Scientist: The target is an expressed conserved protein from Taeniidae, possibly a single domain of it: MWCVFGLTLLLVALSDSHKVPKPPKPLCEGQLESQKIQELVKTALNSTSPCSTLEKILNGTEQHVHGVKYHFQVQTTQSASCGEVFHGNPVSNLTIFLPSNGTTRPVYYLE

The starting minibinder is: SIREYFNRRGPFELSEEGRKFLEQKPNPEDLIELANIIFLMVDINPEQARELYDFLEEVVESQKDKESREKIREMLEELRELLQQQ

In silico complex, binder last:
Amino acid sequence: MWCVFGLTLLLVALSDSHKVPKPPKPLCEGQLESQKIQELVKTALNSTSPCSTLEKILNGTEQHVHGVKYHFQVQTTQSASCGEVFHGNPVSNLTIFLPSNGTTRPVYYLE
Amino acid sequence: SIREYFNRRGPFELSEEGRKFLEQKPNPEDLIELANIIFLMVDINPEQARELYDFLEEVVESQKDKESREKIREMLEELRELLQQQ
């Protein structure tokens, strides 16, 4: 466990694995800075907004639902060399769904 | 693929071309991909997520491939729970 605080203890336990999706749980700072999460977010940004460079992942959640769904708030900078005119937003909401089967591509959306 | 009919930015919704695409017999892979998109859409555009869920529920039983039908049914069950939480 990378983060010392987690209400990860109890209520998440247990019951029957099918049916009710577990609620999203927050990712701690160590998880947000992990290579896995950093590369995942960079890949999603490259797909949704290739002129945006990841500066920092501010927070995020993870939810296991027939796959894994992530929600992040990300701070980005826009490459001047791209020339794209976008109403800049220093913080954006990024949603990622990784399907459970390995043959289906992830789904990305940047708000 | 069905993905090309959804915006990656701006309003997250199915285009008019995408609606026409779905009216023609989509193959099972397109329906599975649609379900994956709905998993993400429930948080962003829940009203359309319900609409697309209903469409998928209506067409799943007409799929001839048993594996595809069962997989899509499994996805629909979980999507239904997610939509109820909204």

All structures and binding outcomes here are predictions, with no affinity measurements behind them.

What happens when the binder takes M75H, E78R and E81I together, all in helix 4?

Colleague: The mutant is predicted to bind worse. Position 75 loses its packing on the target's His66. Arg78 still lies against His66, but gives up the glutamate's hydrogen bond to that backbone and its contact with Val65. Ile81 only grazes the target's Pro21, where Glu81 packed. Helix 4 seems to loosen, though no single mutation can be blamed.

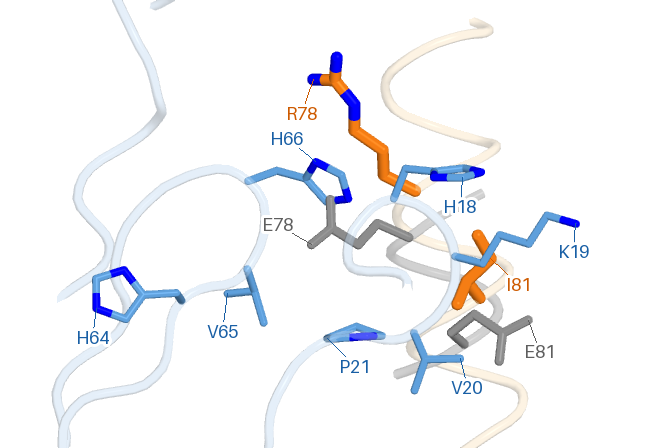
E78R and E81I near the target's Pro21, Val65 and His66, with old side chains gray, new ones orange and target residues blue. Each close-up shows one of several predicted models, with close polar atoms joined by dashes; the description keeps to bonds found in a majority of the models.

Scientist: What about E33D in helix 2?

Colleague: Predicted binding is reduced. Glu33 just reaches the target's Arg105, while the shorter aspartate keeps no steady contact. The binder's early loop also loses contacts with target residues Tyr109 and Leu110. Acid length may matter here, though the local change is small.

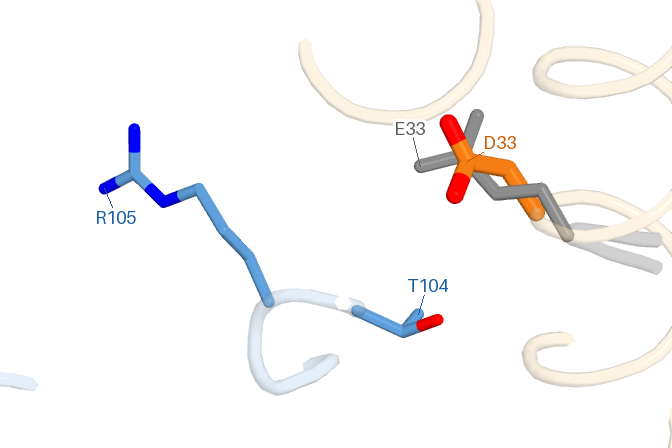
E33D beside the target's Thr104 and Arg105.

Scientist: And F12I in that loop, with F39T and D43Q in helix 2?

Colleague: That combination is predicted to be strongly deleterious, and the binder has no reliable placement. In the parent sequence, Phe12 packs on the target's Tyr109, Phe39 lies against its Val65, His66 and Phe97, and Asp43 forms a salt bridge with its Lys69. Removing both rings and the charge at once is probably too much.

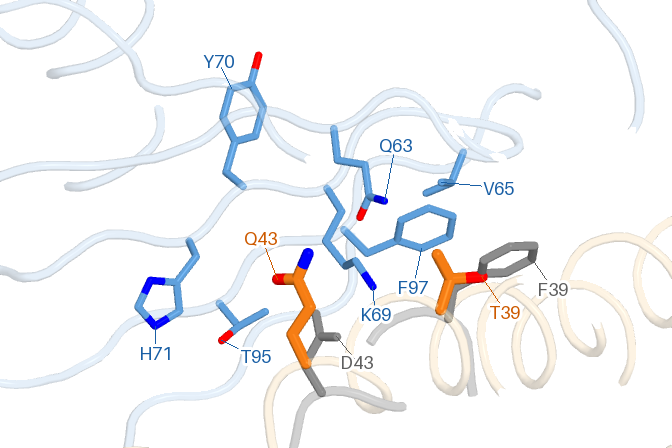
F39T and D43Q, laid onto the parent's pose, near the target's Val65, Lys69 and Phe97.

Scientist: How does N45L fare, in the loop after helix 2?

Colleague: It is predicted to be helpful, and joins the parent sequence. Neither asparagine nor leucine makes steady target contact. The neighbouring Ile44 gains packing on the target's His71, while the early loop loses backbone hydrogen bonds to its Tyr109 and Leu110. Any benefit is presumably indirect.

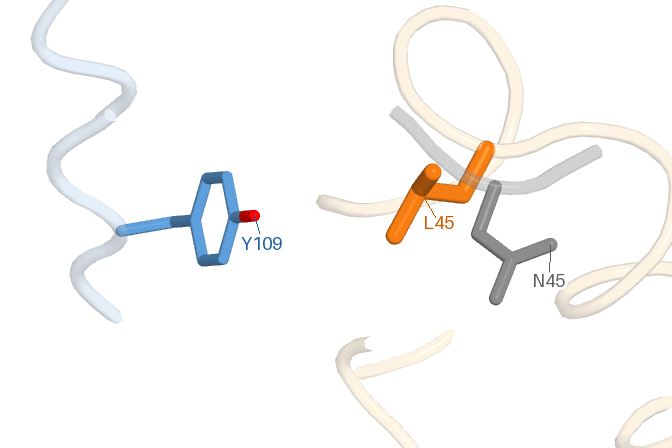
N45L near the target's Tyr109.

Scientist: What do I44Q, E51D and R69K do together?

Colleague: Predicted binding is much weaker. Ile44, at the end of helix 2, packs on the target's His71, Thr95 and Tyr109. Glutamine hydrogen-bonds to His71 but leaves the other two. Binder positions 51 and 69 have no steady target contact, so I suspect the lost hydrophobic packing, although this mutant doesn't isolate it.

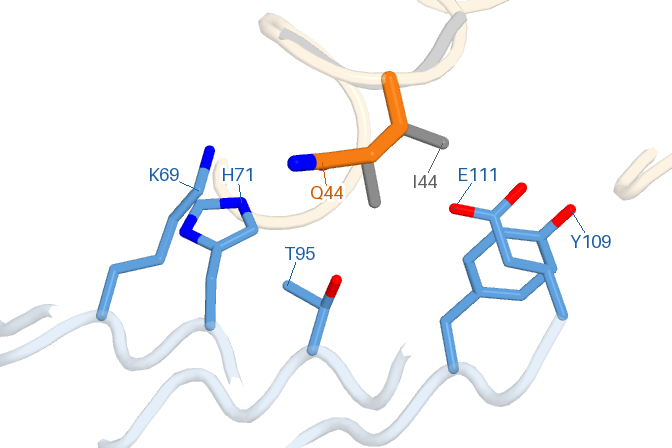
I44Q among the target's His71, Thr95 and Tyr109.

Scientist: What about F39V alone?

Colleague: It is predicted to be harmful. Valine keeps the backbone hydrogen bond to the target's Lys69 and still touches Phe97, but no longer reaches Val65 or His66. The phenyl ring apparently bridges that strand and loop in a way a short side chain cannot.

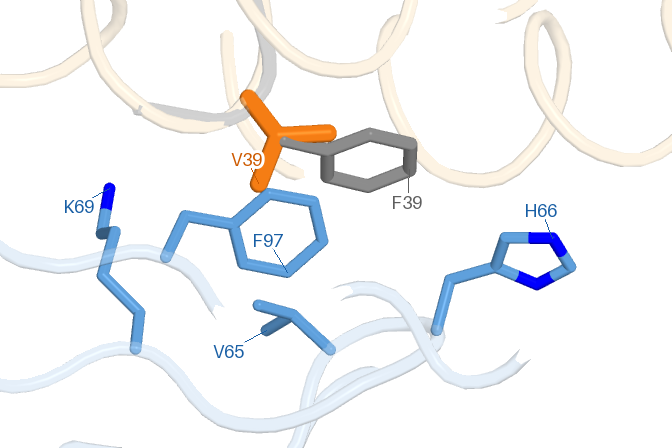
F39V with the target's Val65, His66, Lys69 and Phe97.

Scientist: Suppose the binder carries E33M, E78P and Q85H.

Colleague: That mutant is predicted to bind far worse, with no dependable pose. Methionine cannot keep the salt bridge that Glu33 makes with the target's Arg105 in the current parent. Proline removes Glu78's hydrogen bonds to the target's His66 and may distort helix 4. Gln85 only brushes the target's Pro21, making the other two mutations likelier causes.

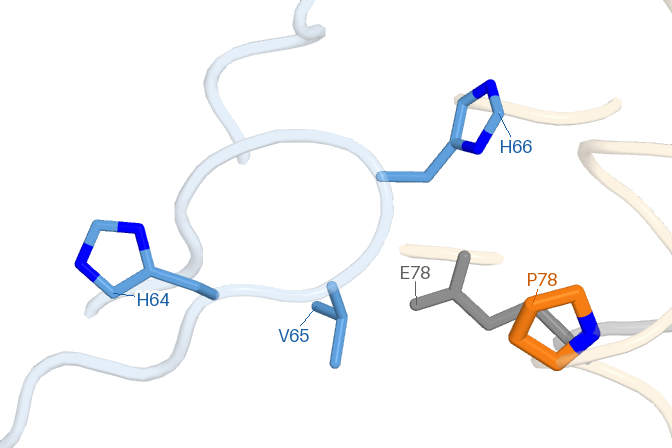
E78P, laid onto the parent's pose, beside the target's His64, Val65 and His66.

Scientist: And I37V, K71E and L82V?

Colleague: Predicted binding is weaker. Val37 still packs on the target's Val107, and Glu71 merely skims its Asn101. In helix 4, Leu82 spans the target's Pro21 and Val65, whereas valine reaches only Pro21. That shorter reach could contribute, but several contacts elsewhere also disappear.

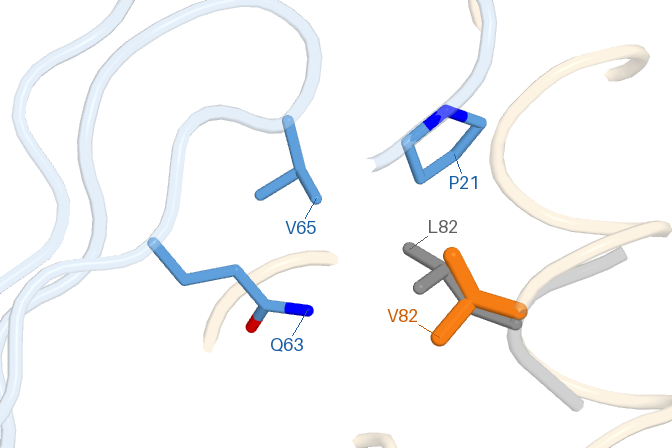
L82V near the target's Pro21, Gln63 and Val65.

Scientist: What does M75A do by itself?

Colleague: It is predicted to be harmless, though the parent sequence keeps methionine. Met75 packs on the target's His66, and alanine hardly meets it. That packing seems dispensable.

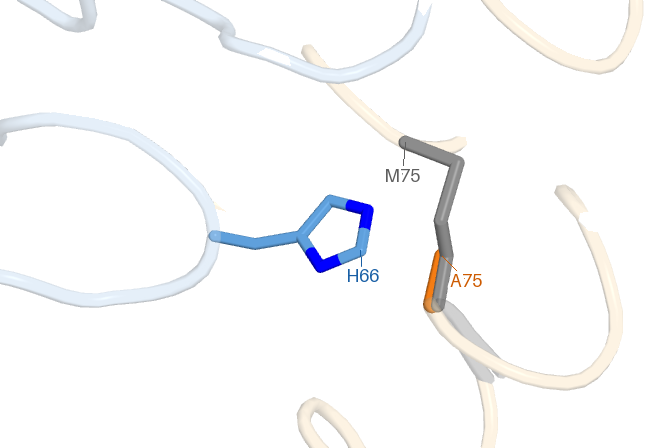
M75A beside the target's His66.

Scientist: And F39G?

Colleague: Predicted binding is sharply reduced, and no convincing pose remains. Glycine has no side chain to offer the target's Val65, His66 or Phe97, and it can destabilize a helix. With the valine result, this suggests that position 39 needs bulk.

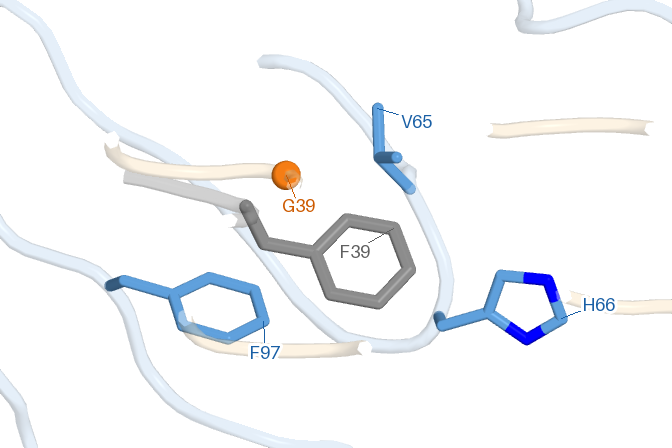
F39G facing the target's Val65, His66 and Phe97.

Scientist: What about R69K on its own, in helix 4?

Colleague: Predicted binding is essentially unchanged, and the mutation isn't kept. Both residues are positive, and neither steadily contacts the target. This points toward I44Q or E51D as the trouble in their shared mutant.

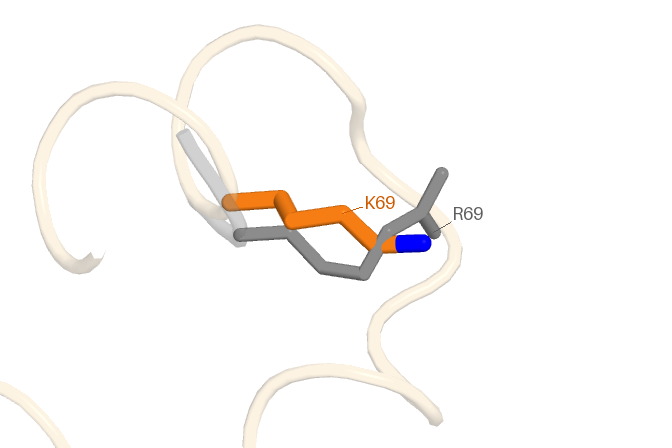
R69K, with no target residue close enough to be drawn.

Scientist: How does L40I fare in helix 2?

Colleague: It is predicted to be very harmful. Leu40 rests on the target's strands, across Thr95, Ile96, Phe97, Val107, Tyr108 and Tyr109. Isoleucine loses Ile96 and Phe97, and the binder's Ile44 comes away from the target's His71 and Thr95. Branching next to the backbone may prevent the helix from seating properly.

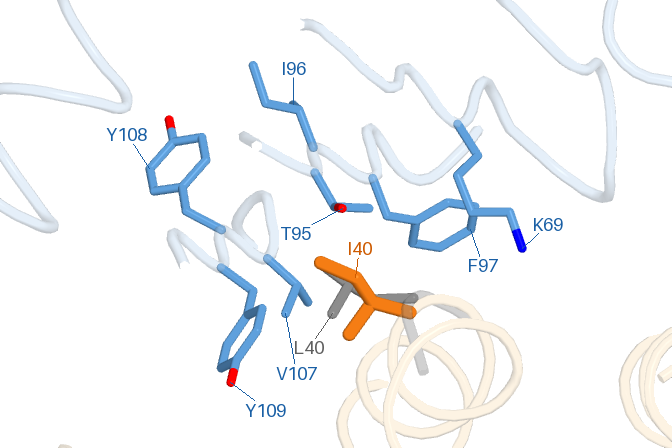
L40I over the target's Thr95, Ile96, Phe97 and Val107 to Tyr109.

Scientist: And I32Q, earlier in that helix?

Colleague: The mutant is predicted to bind better and becomes the parent sequence. Both side chains pack on the target's Thr104. Glutamine may suit that polar loop better than isoleucine does, but no new contact explains the gain.

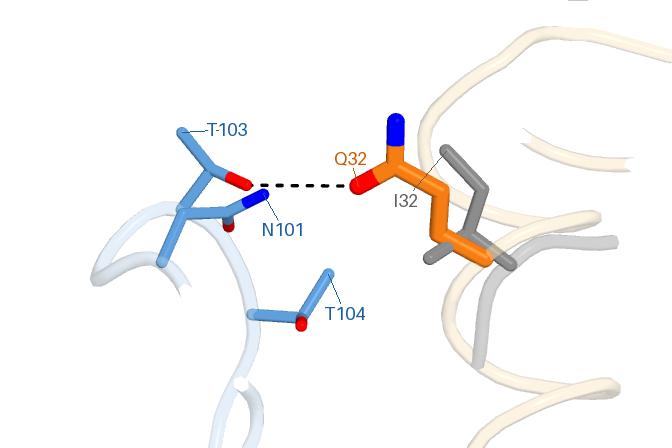
I32Q near the target's Asn101, Thr103 and Thr104.

Scientist: What happens with L40A?

Colleague: It is predicted to be neutral, and Leu40 stays. Of leucine's broad footprint on the target, alanine retains only Val107, while the binder's Ile44 regains the target's His71. So lost packing alone is unlikely to explain the isoleucine result. The site seems to tolerate a small residue better than an awkwardly shaped one.

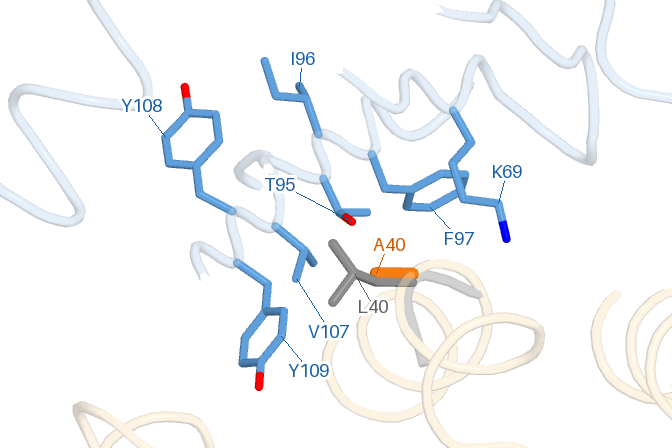
L40A facing the target's Thr95, Phe97, Val107 and Tyr109.

Scientist: What about R3Y, F12L and I44T together?

Colleague: Predicted binding is reduced. Arg3, near the binder's N terminus, hydrogen-bonds to the backbone of the target's Arg105 and Pro106, despite the nearby like charge. Tyrosine packs on Arg105 and Val107 but loses the Pro106 bond. Leu12 and Thr44 both still touch the target's Tyr109, though Thr44 misses Thr95. Any of these mutations could contribute.

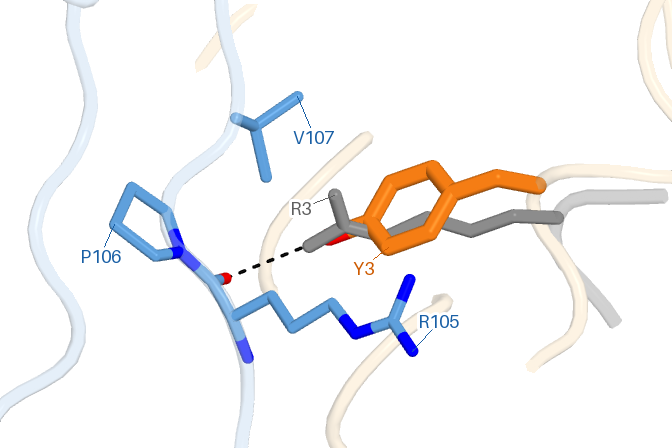
R3Y beside the target's Arg105, Pro106 and Val107.

Scientist: And E29D, I44V and E74D?

Colleague: Together they are predicted to be deleterious. Val44 keeps isoleucine's partners on the target, Thr95 and Tyr109, and both acids remain at the edge of the interface. The contacts don't explain the loss, although valine offers less hydrophobic surface and aspartate favors helices less than glutamate.

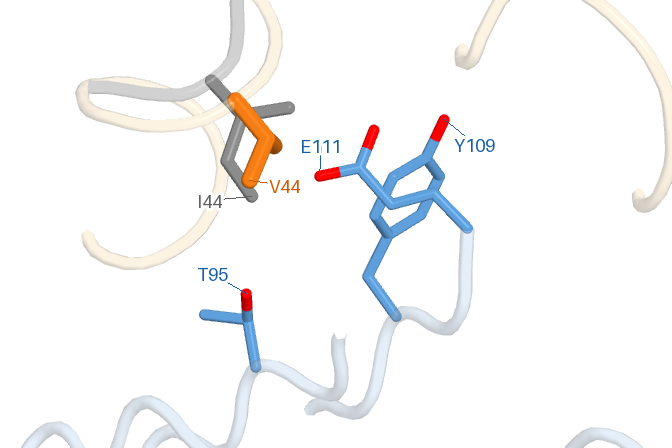
I44V near the target's Thr95, Tyr109 and Glu111.

Scientist: What does F12V do alone?

Colleague: It is predicted to bind worse. Phe12 reaches from the early loop to the target's Tyr109, while valine makes no lasting contact. A large hydrophobic side chain probably helps hold the loop against that ring.

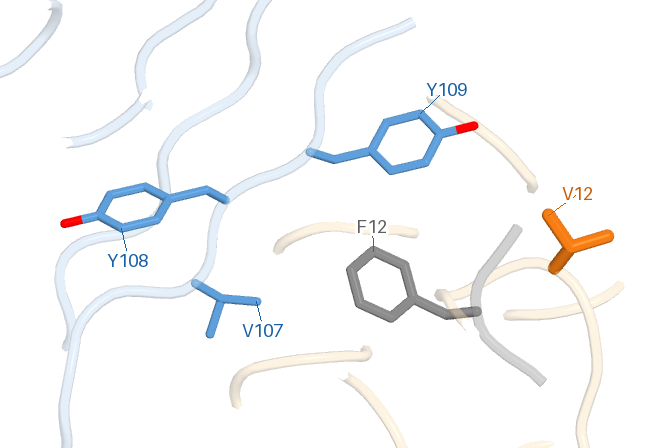
F12V near the target's Val107, Tyr108 and Tyr109.

Scientist: How about N36A, M75Q and E81Q?

Colleague: Predicted binding is improved, and all three enter the parent sequence. In helix 2, Ala36 keeps the target's Phe97 but gives up asparagine's packing on Pro99 and hydrogen bond to Thr104. Gln75 and Gln81 preserve the packing on the target's His66 and Pro21, and the binder's Ser1 regains a hydrogen bond to its Arg105. Alanine may stabilize the helix and suit the nonpolar Phe97, but the credit can't be divided.

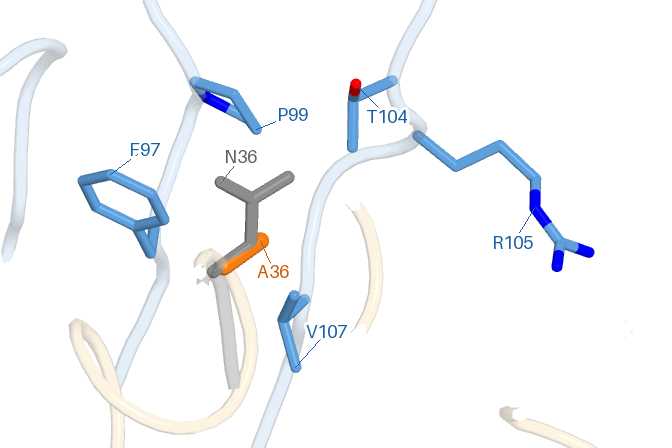
N36A near the target's Phe97, Pro99 and Thr104.

Scientist: And R3H, F12Q and L40M?

Colleague: For that mutant, predicted binding is weaker. His3 still touches the target's Arg105 but loses arginine's hydrogen bonds to the target backbone. Gln12 lets go of the target's Tyr109, as valine did, and Met40 misses its Ile96 and Tyr108. Since alanine is tolerated at position 40, the loop mutations are plausible causes, though methionine might also fit poorly.

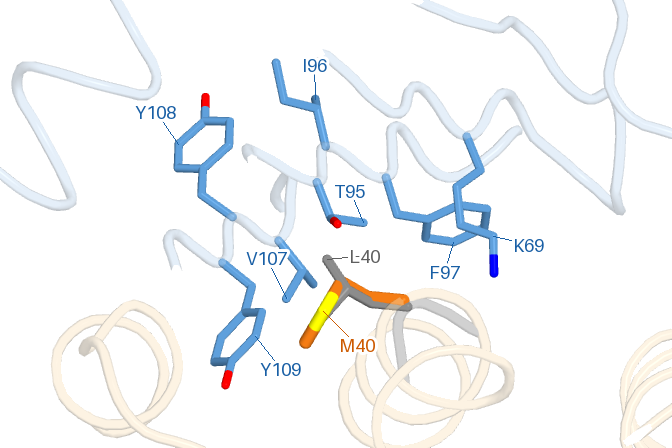
L40M over the target's Thr95, Phe97, Val107 and Tyr109.

Scientist: Which design is best overall?

Colleague: The one carrying I32Q, N36A, N45L, M75Q and E81Q, which has a confidently modelled interface and is predicted to bind far better than the start. Its sequence is: SIREYFNRRGPFELSEEGRKFLEQKPNPEDLQELAAIIFLMVDILPEQARELYDFLEEVVESQKDKESREKIREQLEELRQLLQQQ

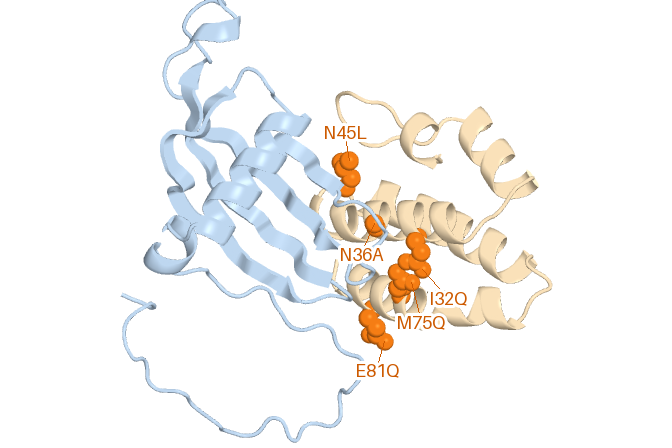
The final complex, with the target pale blue, the binder pale orange and side chains that differ from the start as orange spheres.

Scientist: So what does this target want from a binder?

Colleague: The predictions favor a hydrophobic face on helix 2 laid across the target's strands. Binder position 39 needs a large side chain like phenylalanine to span the target's Val65, His66 and Phe97. Position 40 takes leucine or alanine, and Ile44 and Phe12 cover the target's Tyr109.

Around that core, the favored design pairs Glu33 with the target's Arg105 and Asp43 with its Lys69, while Arg3 and Glu78 hydrogen-bond to the target backbone and Leu82 meets its Pro21 and Val65. Glutamine suits binder position 32. Support for Arg3, Asp43, Ile44, Glu78 and Leu82, and for Ala36, Gln75 and Gln81, comes only from combined mutations.

The predictions argue against small residues at 39, isoleucine at 40, valine at 12 and aspartate at 33, and more tentatively against polar residues at 44 and proline within helix 4.